# Antibody substitutions against 50S ribosomal protein L29

A phenylalanine at the very end of the chain set this site on 50S ribosomal protein L29 apart. It lay in a loop beside helices bearing both hydrophobic and charged side chains, and the binder facing it was an antibody Fv.

Target sequence: MQIKTNELIEILKNSRTHSLERIKALEINLFKYKQLNTKPPQQLTERIAKHKKKIKTIITLEDELKQSNQENWKF

Starting design: VH: EVTLKESGPALVKPTQTLTLTCTFSGFPLFFFILGVGWIRQPPGKALEWLANIYWDDDKAYNPSLKNRLTISKDTSKNQVVLTMTNMDPVDTATYYCARVFFDRLDVWGQGTMVTVSS VL: DIQMTQSPSSLSASVGDRVTITCLASEDINSWLAWYQQKPGKAPKLLIYAADKLQSGVPSRFSGSGSGTDYTLTISSLQPEDFATYYCQQSFDEILTFGGGTKVEIK

Modelled complex:
Amino acid sequence: MQIKTNELIEILKNSRTHSLERIKALEINLFKYKQLNTKPPQQLTERIAKHKKKIKTIITLEDELKQSNQENWKF
Amino acid sequence: EVTLKESGPALVKPTQTLTLTCTFSGFPLFFFILGVGWIRQPPGKALEWLANIYWDDDKAYNPSLKNRLTISKDTSKNQVVLTMTNMDPVDTATYYCARVFFDRLDVWGQGTMVTVSS
Amino acid sequence: DIQMTQSPSSLSASVGDRVTITCLASEDINSWLAWYQQKPGKAPKLLIYAADKLQSGVPSRFSGSGSGTDYTLTISSLQPEDFATYYCQQSFDEILTFGGGTKVEIK
Repeated sequence: MQIKTNELIEILKNSRTHSLERIKALEINLFKYKQLNTKPPQQLTERIAKHKKKIKTIITLEDELKQSNQENWKF
Repeated sequence: EVTLKESGPALVKPTQTLTLTCTFSGFPLFFFILGVGWIRQPPGKALEWLANIYWDDDKAYNPSLKNRLTISKDTSKNQVVLTMTNMDPVDTATYYCARVFFDRLDVWGQGTMVTVSS
Repeated sequence: DIQMTQSPSSLSASVGDRVTITCLASEDINSWLAWYQQKPGKAPKLLIYAADKLQSGVPSRFSGSGSGTDYTLTISSLQPEDFATYYCQQSFDEILTFGGGTKVEIK
């Protein structure tokens, strides 16, 4: 399957948007633990960190693709 | 052409560990939003997602089965392996592997039937 | 955990009918929802992703709509090859959760 560079950029933007939306939802849950003065589950903070790292990786890839001369990518 | 094929035993005894292999071709597993997932379907029942593994070795598991599942990959062999411990007759199902493309399962294997019985 | 409730569980329809199938999420899934078709003895086939985007090669009589917690698959004019079981699947929380399925049968 071949994907155009513009389509791949759009897929990466959608994945970045998903991670941003997940961070918002997870931070609301984190705030609930702070309001109850209780320690949040370690999985909650780990998932937030994972999405932040994913966003940084996606931004780097988007920038590289915008500078690429390659029109199509084979997947 | 993108293809995936499941392989493993057709019959497993209760308490044994099931090992299933997904052999894929027609796509390189080098882009981090690409992965392979496992889904099962008991006869006459709904689809149930089991686990995903991505190119960057990120993994996700069905929370109700997390303690029984391990997923791994060998990209040099184009293989993904699922192990499921402590099999029970209720685990009798068709097991599918599928290509994960970010948020969706866009190409599926034909499935393999696994029966768990004494 | 996000739960997906699909309705109806089955329906009977005639060729040419407009068919709608609904999927309710237990919490907002922000349109991260896919629809699959499964015929007896076959693997599922992706129809719709991101709530309303048609997968390549899928006939235009299939459409998806909805937002938040409420999602709908519509078949505008049912064809003989459309008699199958349909599943929704959410992917918002990095866990894939399927609905219970809707079997579409010949009347």

All structures and binding effects here were computed, and experiments might show otherwise. Antibody residues carry H: or L: for the heavy or light chain, target residues have no prefix, and numbering is sequential along each chain. Each mutant was built on and compared with the reference, the best design up to that point.

## 1. L:E94Y

In CDR-L3, L:E94 formed salt bridges with R22 and R47 and a hydrogen bond with H51. With tyrosine there, the antibody was predicted to bind more weakly. It could not be placed reliably, but losing a negative charge beside two arginines was a plausible cause.

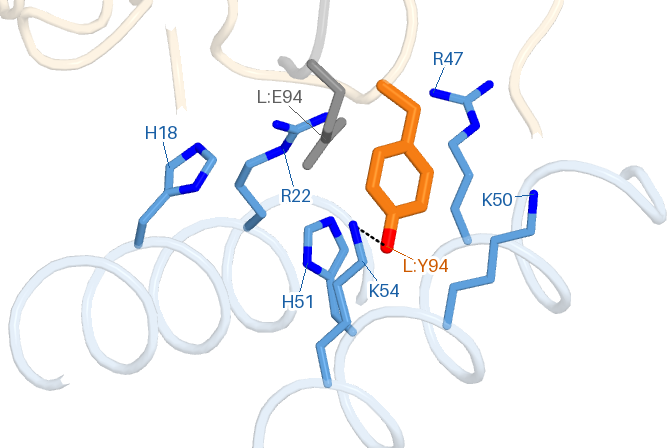
L:E94Y near R22, R47 and H51, with the old side chain gray, the new one orange and target residues blue. Each close-up shows one of several predicted models, with close polar atoms joined by dashes; the text counts only contacts that most of the models share.

## 2. L:E94L

Leucine replaced the same glutamate, the partner of R22, R47 and H51. This mutant came out far behind in the prediction, with no dependable pose. Although similar in size, leucine could form neither the salt bridges nor the side-chain hydrogen bond, which probably explained the loss.

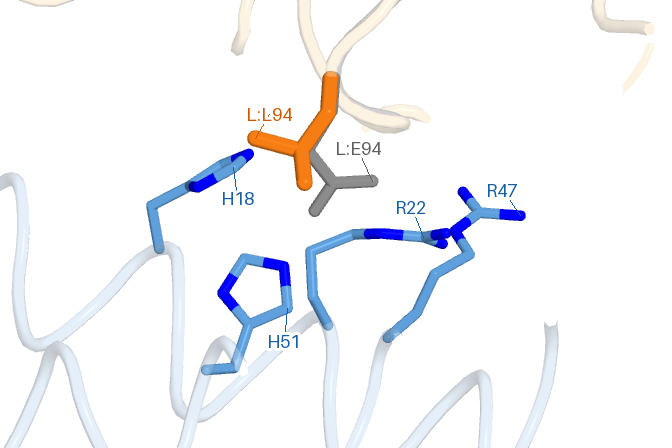
L:E94L laid onto the reference pose, with H18, R22, R47 and H51.

## 3. L:E94W

Tryptophan put a large ring system where L:E94 had met the arginines and H51. The substitution was predicted to diminish binding sharply. Its geometry remained uncertain; aromatic rings can stack against arginine, but that apparently could not replace charge pairing here.

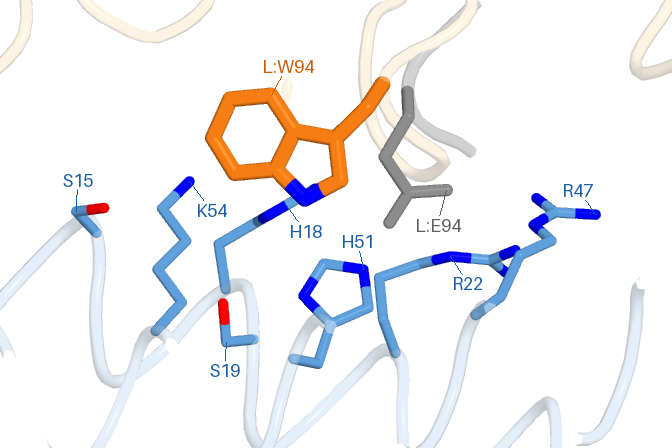
L:E94W laid onto the reference pose, near R22, R47, H51 and K54.

## 4. L:N30R

L:N30 in CDR-L1 rested against E21. The arginine mutant was predicted to bind more tightly and became the reference. L:R30 still touched E21 without forming a salt bridge, while L:D93 gained salt bridges to R22 and R47, and L:E94 packed against R47. A favorable charge near E21 or better seating of CDR-L3 may have helped.

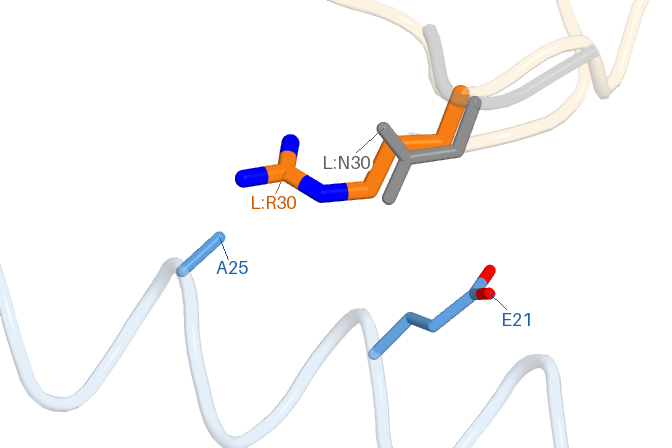
L:N30R beside E21 and A25.

## 5. H:R99W

H:R99 in CDR-H3 only grazed M1. Tryptophan left predicted binding essentially unchanged and was not kept. Its ring lay against M1 and F75, and new contacts joined H:I33 to S15, H:L34 to F75 and L:W32 to T17. These gains may have been offset as L:D93 lost both salt bridges and H:F32 left L12.

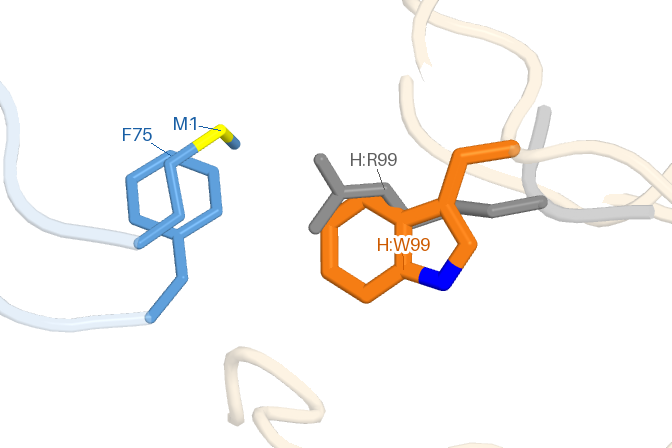
H:R99W with M1 and F75.

## 6. L:D93W

Tryptophan replaced L:D93, which paired with R22 and R47 from CDR-L3. The prediction put this mutant about level with the reference, which stayed in place. L:W93 contacted R22, A25, L26 and R47 and made a backbone hydrogen bond with R22. Unlike at the neighboring position, packing seemed able to compensate for lost charge.

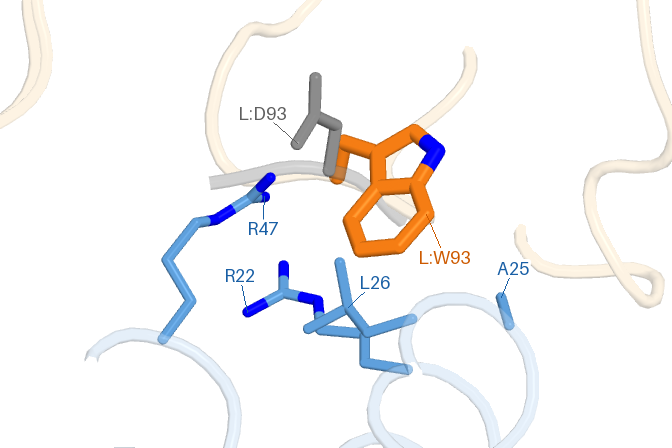
L:D93W among R22, A25, L26 and R47.

## 7. H:F31M

H:F31 in CDR-H1 leaned on the terminal F75. Methionine was predicted to boost binding and was carried forward. It touched the same residue, so the contacts did not explain the gain, though a flexible side chain may have fitted more easily.

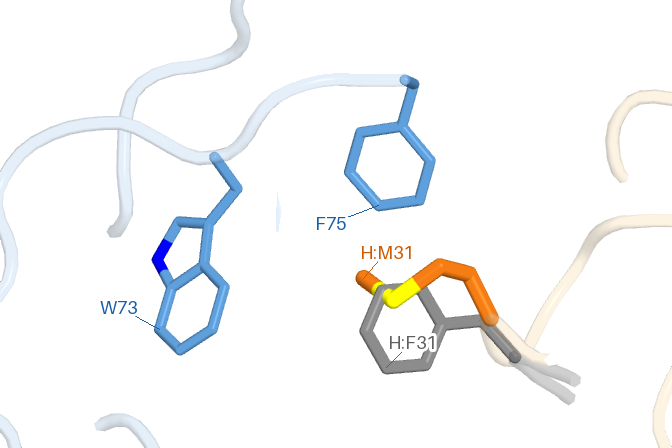
H:F31M near W73 and F75.

## 8. H:F32S + L:D93S

Serines replaced H:F32, which lay against L12, K54, T57, I58 and L61, and L:D93, then paired with R22. Predicted binding hardly moved, and neither substitution was retained. H:S32 only brushed K54, T57 and I58, while L:S93 hydrogen-bonded to R22. Neighbors in CDR-H1 may have compensated for the missing ring, as H:F30 reached F75, H:M31 reached L61 and H:I33 reached L12.

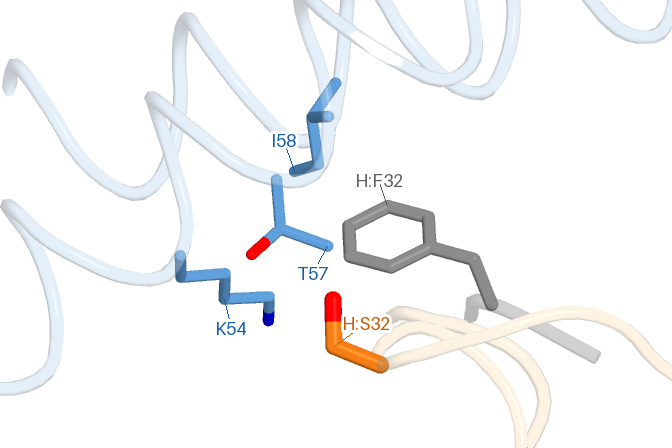
H:F32S with K54, T57 and I58, the reference laid onto the mutant's pose.

## 9. H:A60I + H:F101L

H:A60 in CDR-H2 had no consistent target contact, whereas H:F101 in CDR-H3 touched M1, I3, I11 and F75. With isoleucine and leucine in their respective places, the mutant came out ahead in the prediction and became the reference.

H:I60 just reached R47, and H:L101 kept I11 and F75. The salt bridge to K50 passed from H:D58 to H:D56, H:P28 met K74, and H:R99 met F75. Meanwhile, H:M31 left F75 and L:D93 lost its bridge to R22. The benefit may have come from this wider rearrangement, and neither substitution could be credited alone.

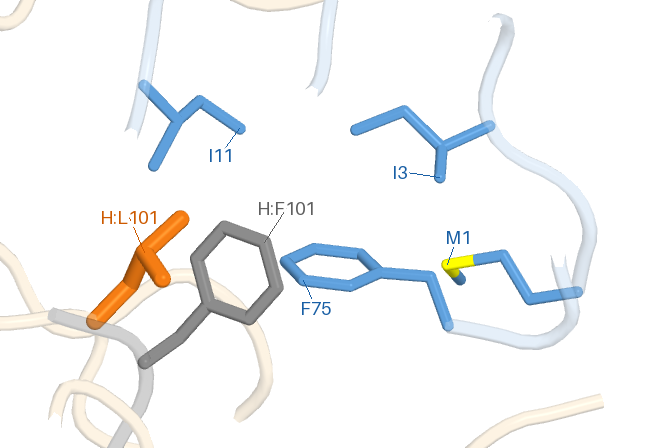
H:F101L among M1, I3, I11 and F75.

## 10. H:F32Y + H:L34M

In CDR-H1, tyrosine replaced H:F32, which contacted K54, T57 and I58, and methionine replaced H:L34, which contacted F75. The pair was predicted to diminish binding greatly. H:Y32 now touched T57 and L61. H:M34 kept F75, but H:R99 and H:L101 lost it, and H:P28 lost K74. Looser packing around the target's tail was a possible cause, and either substitution could have been responsible.

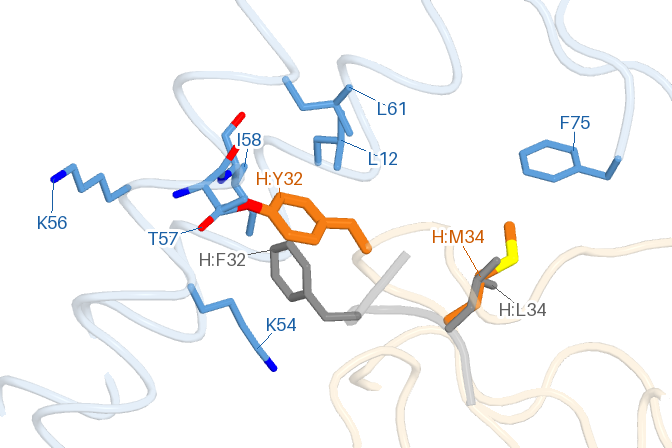
H:F32Y + H:L34M with K54, T57, I58, L61 and F75.

## 11. H:R99M + L:E94S

Methionine replaced H:R99, by then against F75, and serine replaced L:E94, still engaged with R22, R47 and H51. This mutant was predicted to bind far more weakly. No reliable pose emerged, as with the earlier L:E94 substitutions. That suggested the missing carboxylate was to blame, although H:R99M may have contributed.

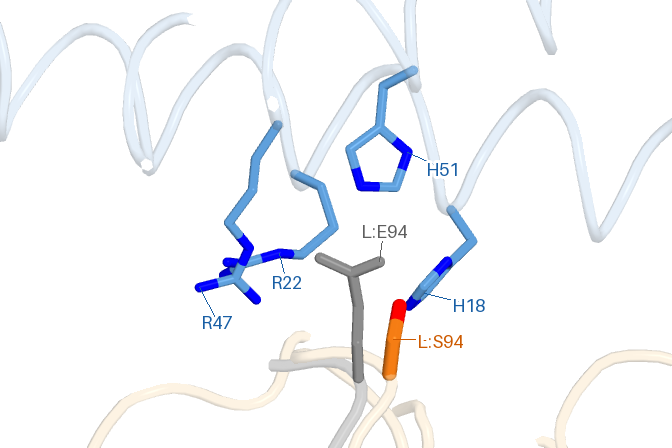
L:E94S with H18, R22, R47 and H51.

## 12. H:D58S + L:E94S

Two acids became serines: H:D58 in CDR-H2, which paired with R47 and lay against K50, and L:E94, which met R22, R47 and H51. In the prediction, the mutant fell far behind. Its placement was unresolved, but removing both acidic partners of R47 probably left the basic patch poorly matched.

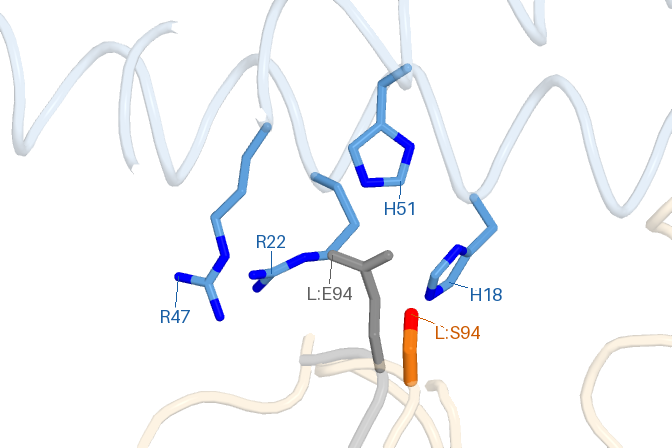
L:E94S from this pair, beside H18, R22, R47 and H51.

## 13. L:F92V

L:F92 in CDR-L3 rested on E21 and A25 and made a backbone hydrogen bond with H18. The valine mutant came out behind in the prediction. Its backbone bond went to R22 instead, and the pose shifted: H:P28 moved from K74 to M1, and H:F32 traded T57 and I58 for L8 and a backbone bond with S15. The short, branched side chain probably could not supply the packing that had oriented the antibody.

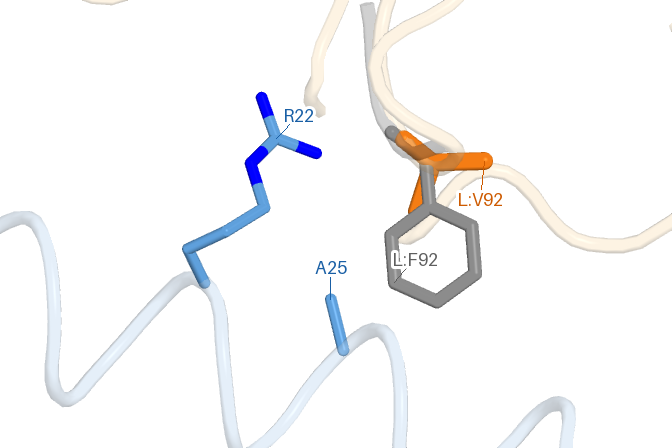
L:F92V with R22 and A25, the reference laid onto the mutant's pose.

## 14. H:D58E

Glutamate added one methylene to H:D58, which bridged to R47 and touched K50. The mutant was predicted to bind much more weakly. H:E58 paired with K50 and K54 instead of R47, H:D56 lost its bridge to K50, and L:E94 no longer packed against R22. The longer reach apparently disrupted the charge network despite preserving the charge.

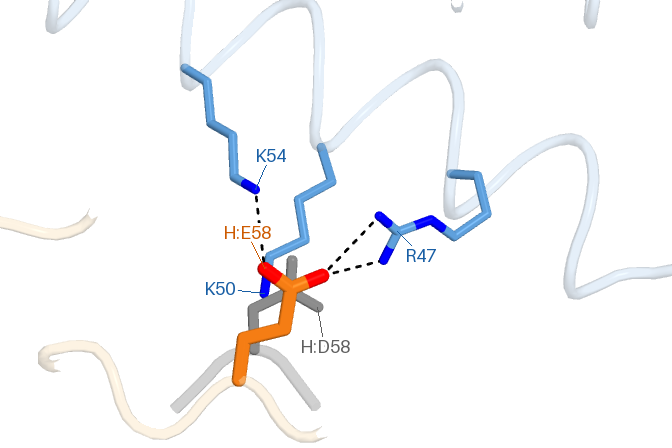
H:D58E among R47, K50 and K54.

## 15. H:D56G + H:D58G

Glycines replaced H:D56 and H:D58, the CDR-H2 salt-bridge partners of K50 and R47 respectively. Together they were predicted to diminish binding severely. Neither glycine held a lasting target contact. H:I33 gained I11, but packing was lost between H:L101 and F75, L:W32 and N14, and L:E94 and R22. Lost charge and a more flexible loop were both plausible causes.

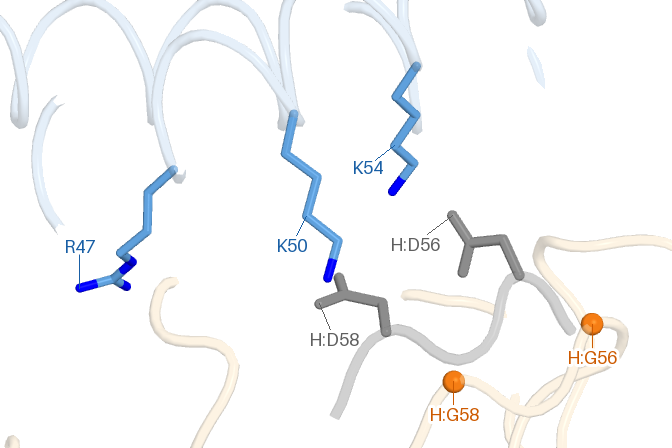
H:D56G + H:D58G with R47, K50 and K54.

## The best design and what the predictions favored

The best design was mutant 9, carrying L:N30R + H:F31M + H:A60I + H:F101L. It was predicted to bind far more tightly than the starting design.

Final sequence: VH: EVTLKESGPALVKPTQTLTLTCTFSGFPLFMFILGVGWIRQPPGKALEWLANIYWDDDKIYNPSLKNRLTISKDTSKNQVVLTMTNMDPVDTATYYCARVLFDRLDVWGQGTMVTVSS VL: DIQMTQSPSSLSASVGDRVTITCLASEDIRSWLAWYQQKPGKAPKLLIYAADKLQSGVPSRFSGSGSGTDYTLTISSLQPEDFATYYCQQSFDEILTFGGGTKVEIK

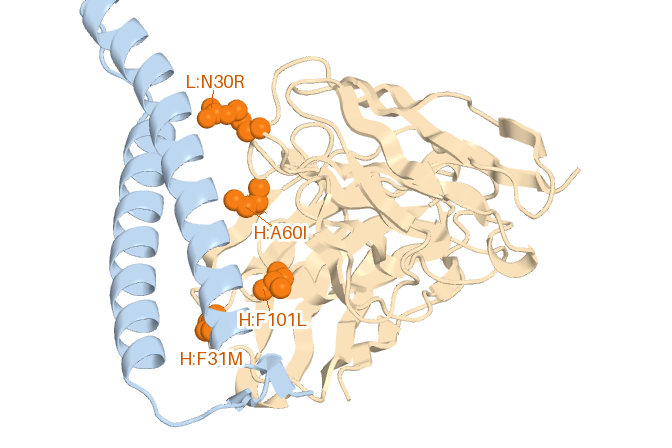
The final complex, with the target pale blue, the antibody pale orange and side chains that differ from the start as orange spheres.

The predictions favored precisely placed acids against the target's basic patch: glutamate at L:94 for R22, R47 and H51, and aspartates at H:56 and H:58 for K50 and R47. Along the helix from N14 to A25, the interface rested on the aromatic residues H:F102, L:W32 and L:F92, although only the last was varied. Arginine was preferred at L:30 and methionine at H:31. Around F75, the favored arrangement used H:L34, H:R99 and H:L101, the last tested only together with H:I60.

Some positions had latitude, since tryptophan at H:99 or L:93, or serines at H:32 and L:93 together, made little predicted difference. The predictions argued against replacing L:E94 with a neutral residue, lengthening H:D58, removing the H:56 and H:58 acids together, shrinking L:F92 to valine, or combining H:F32Y with H:L34M.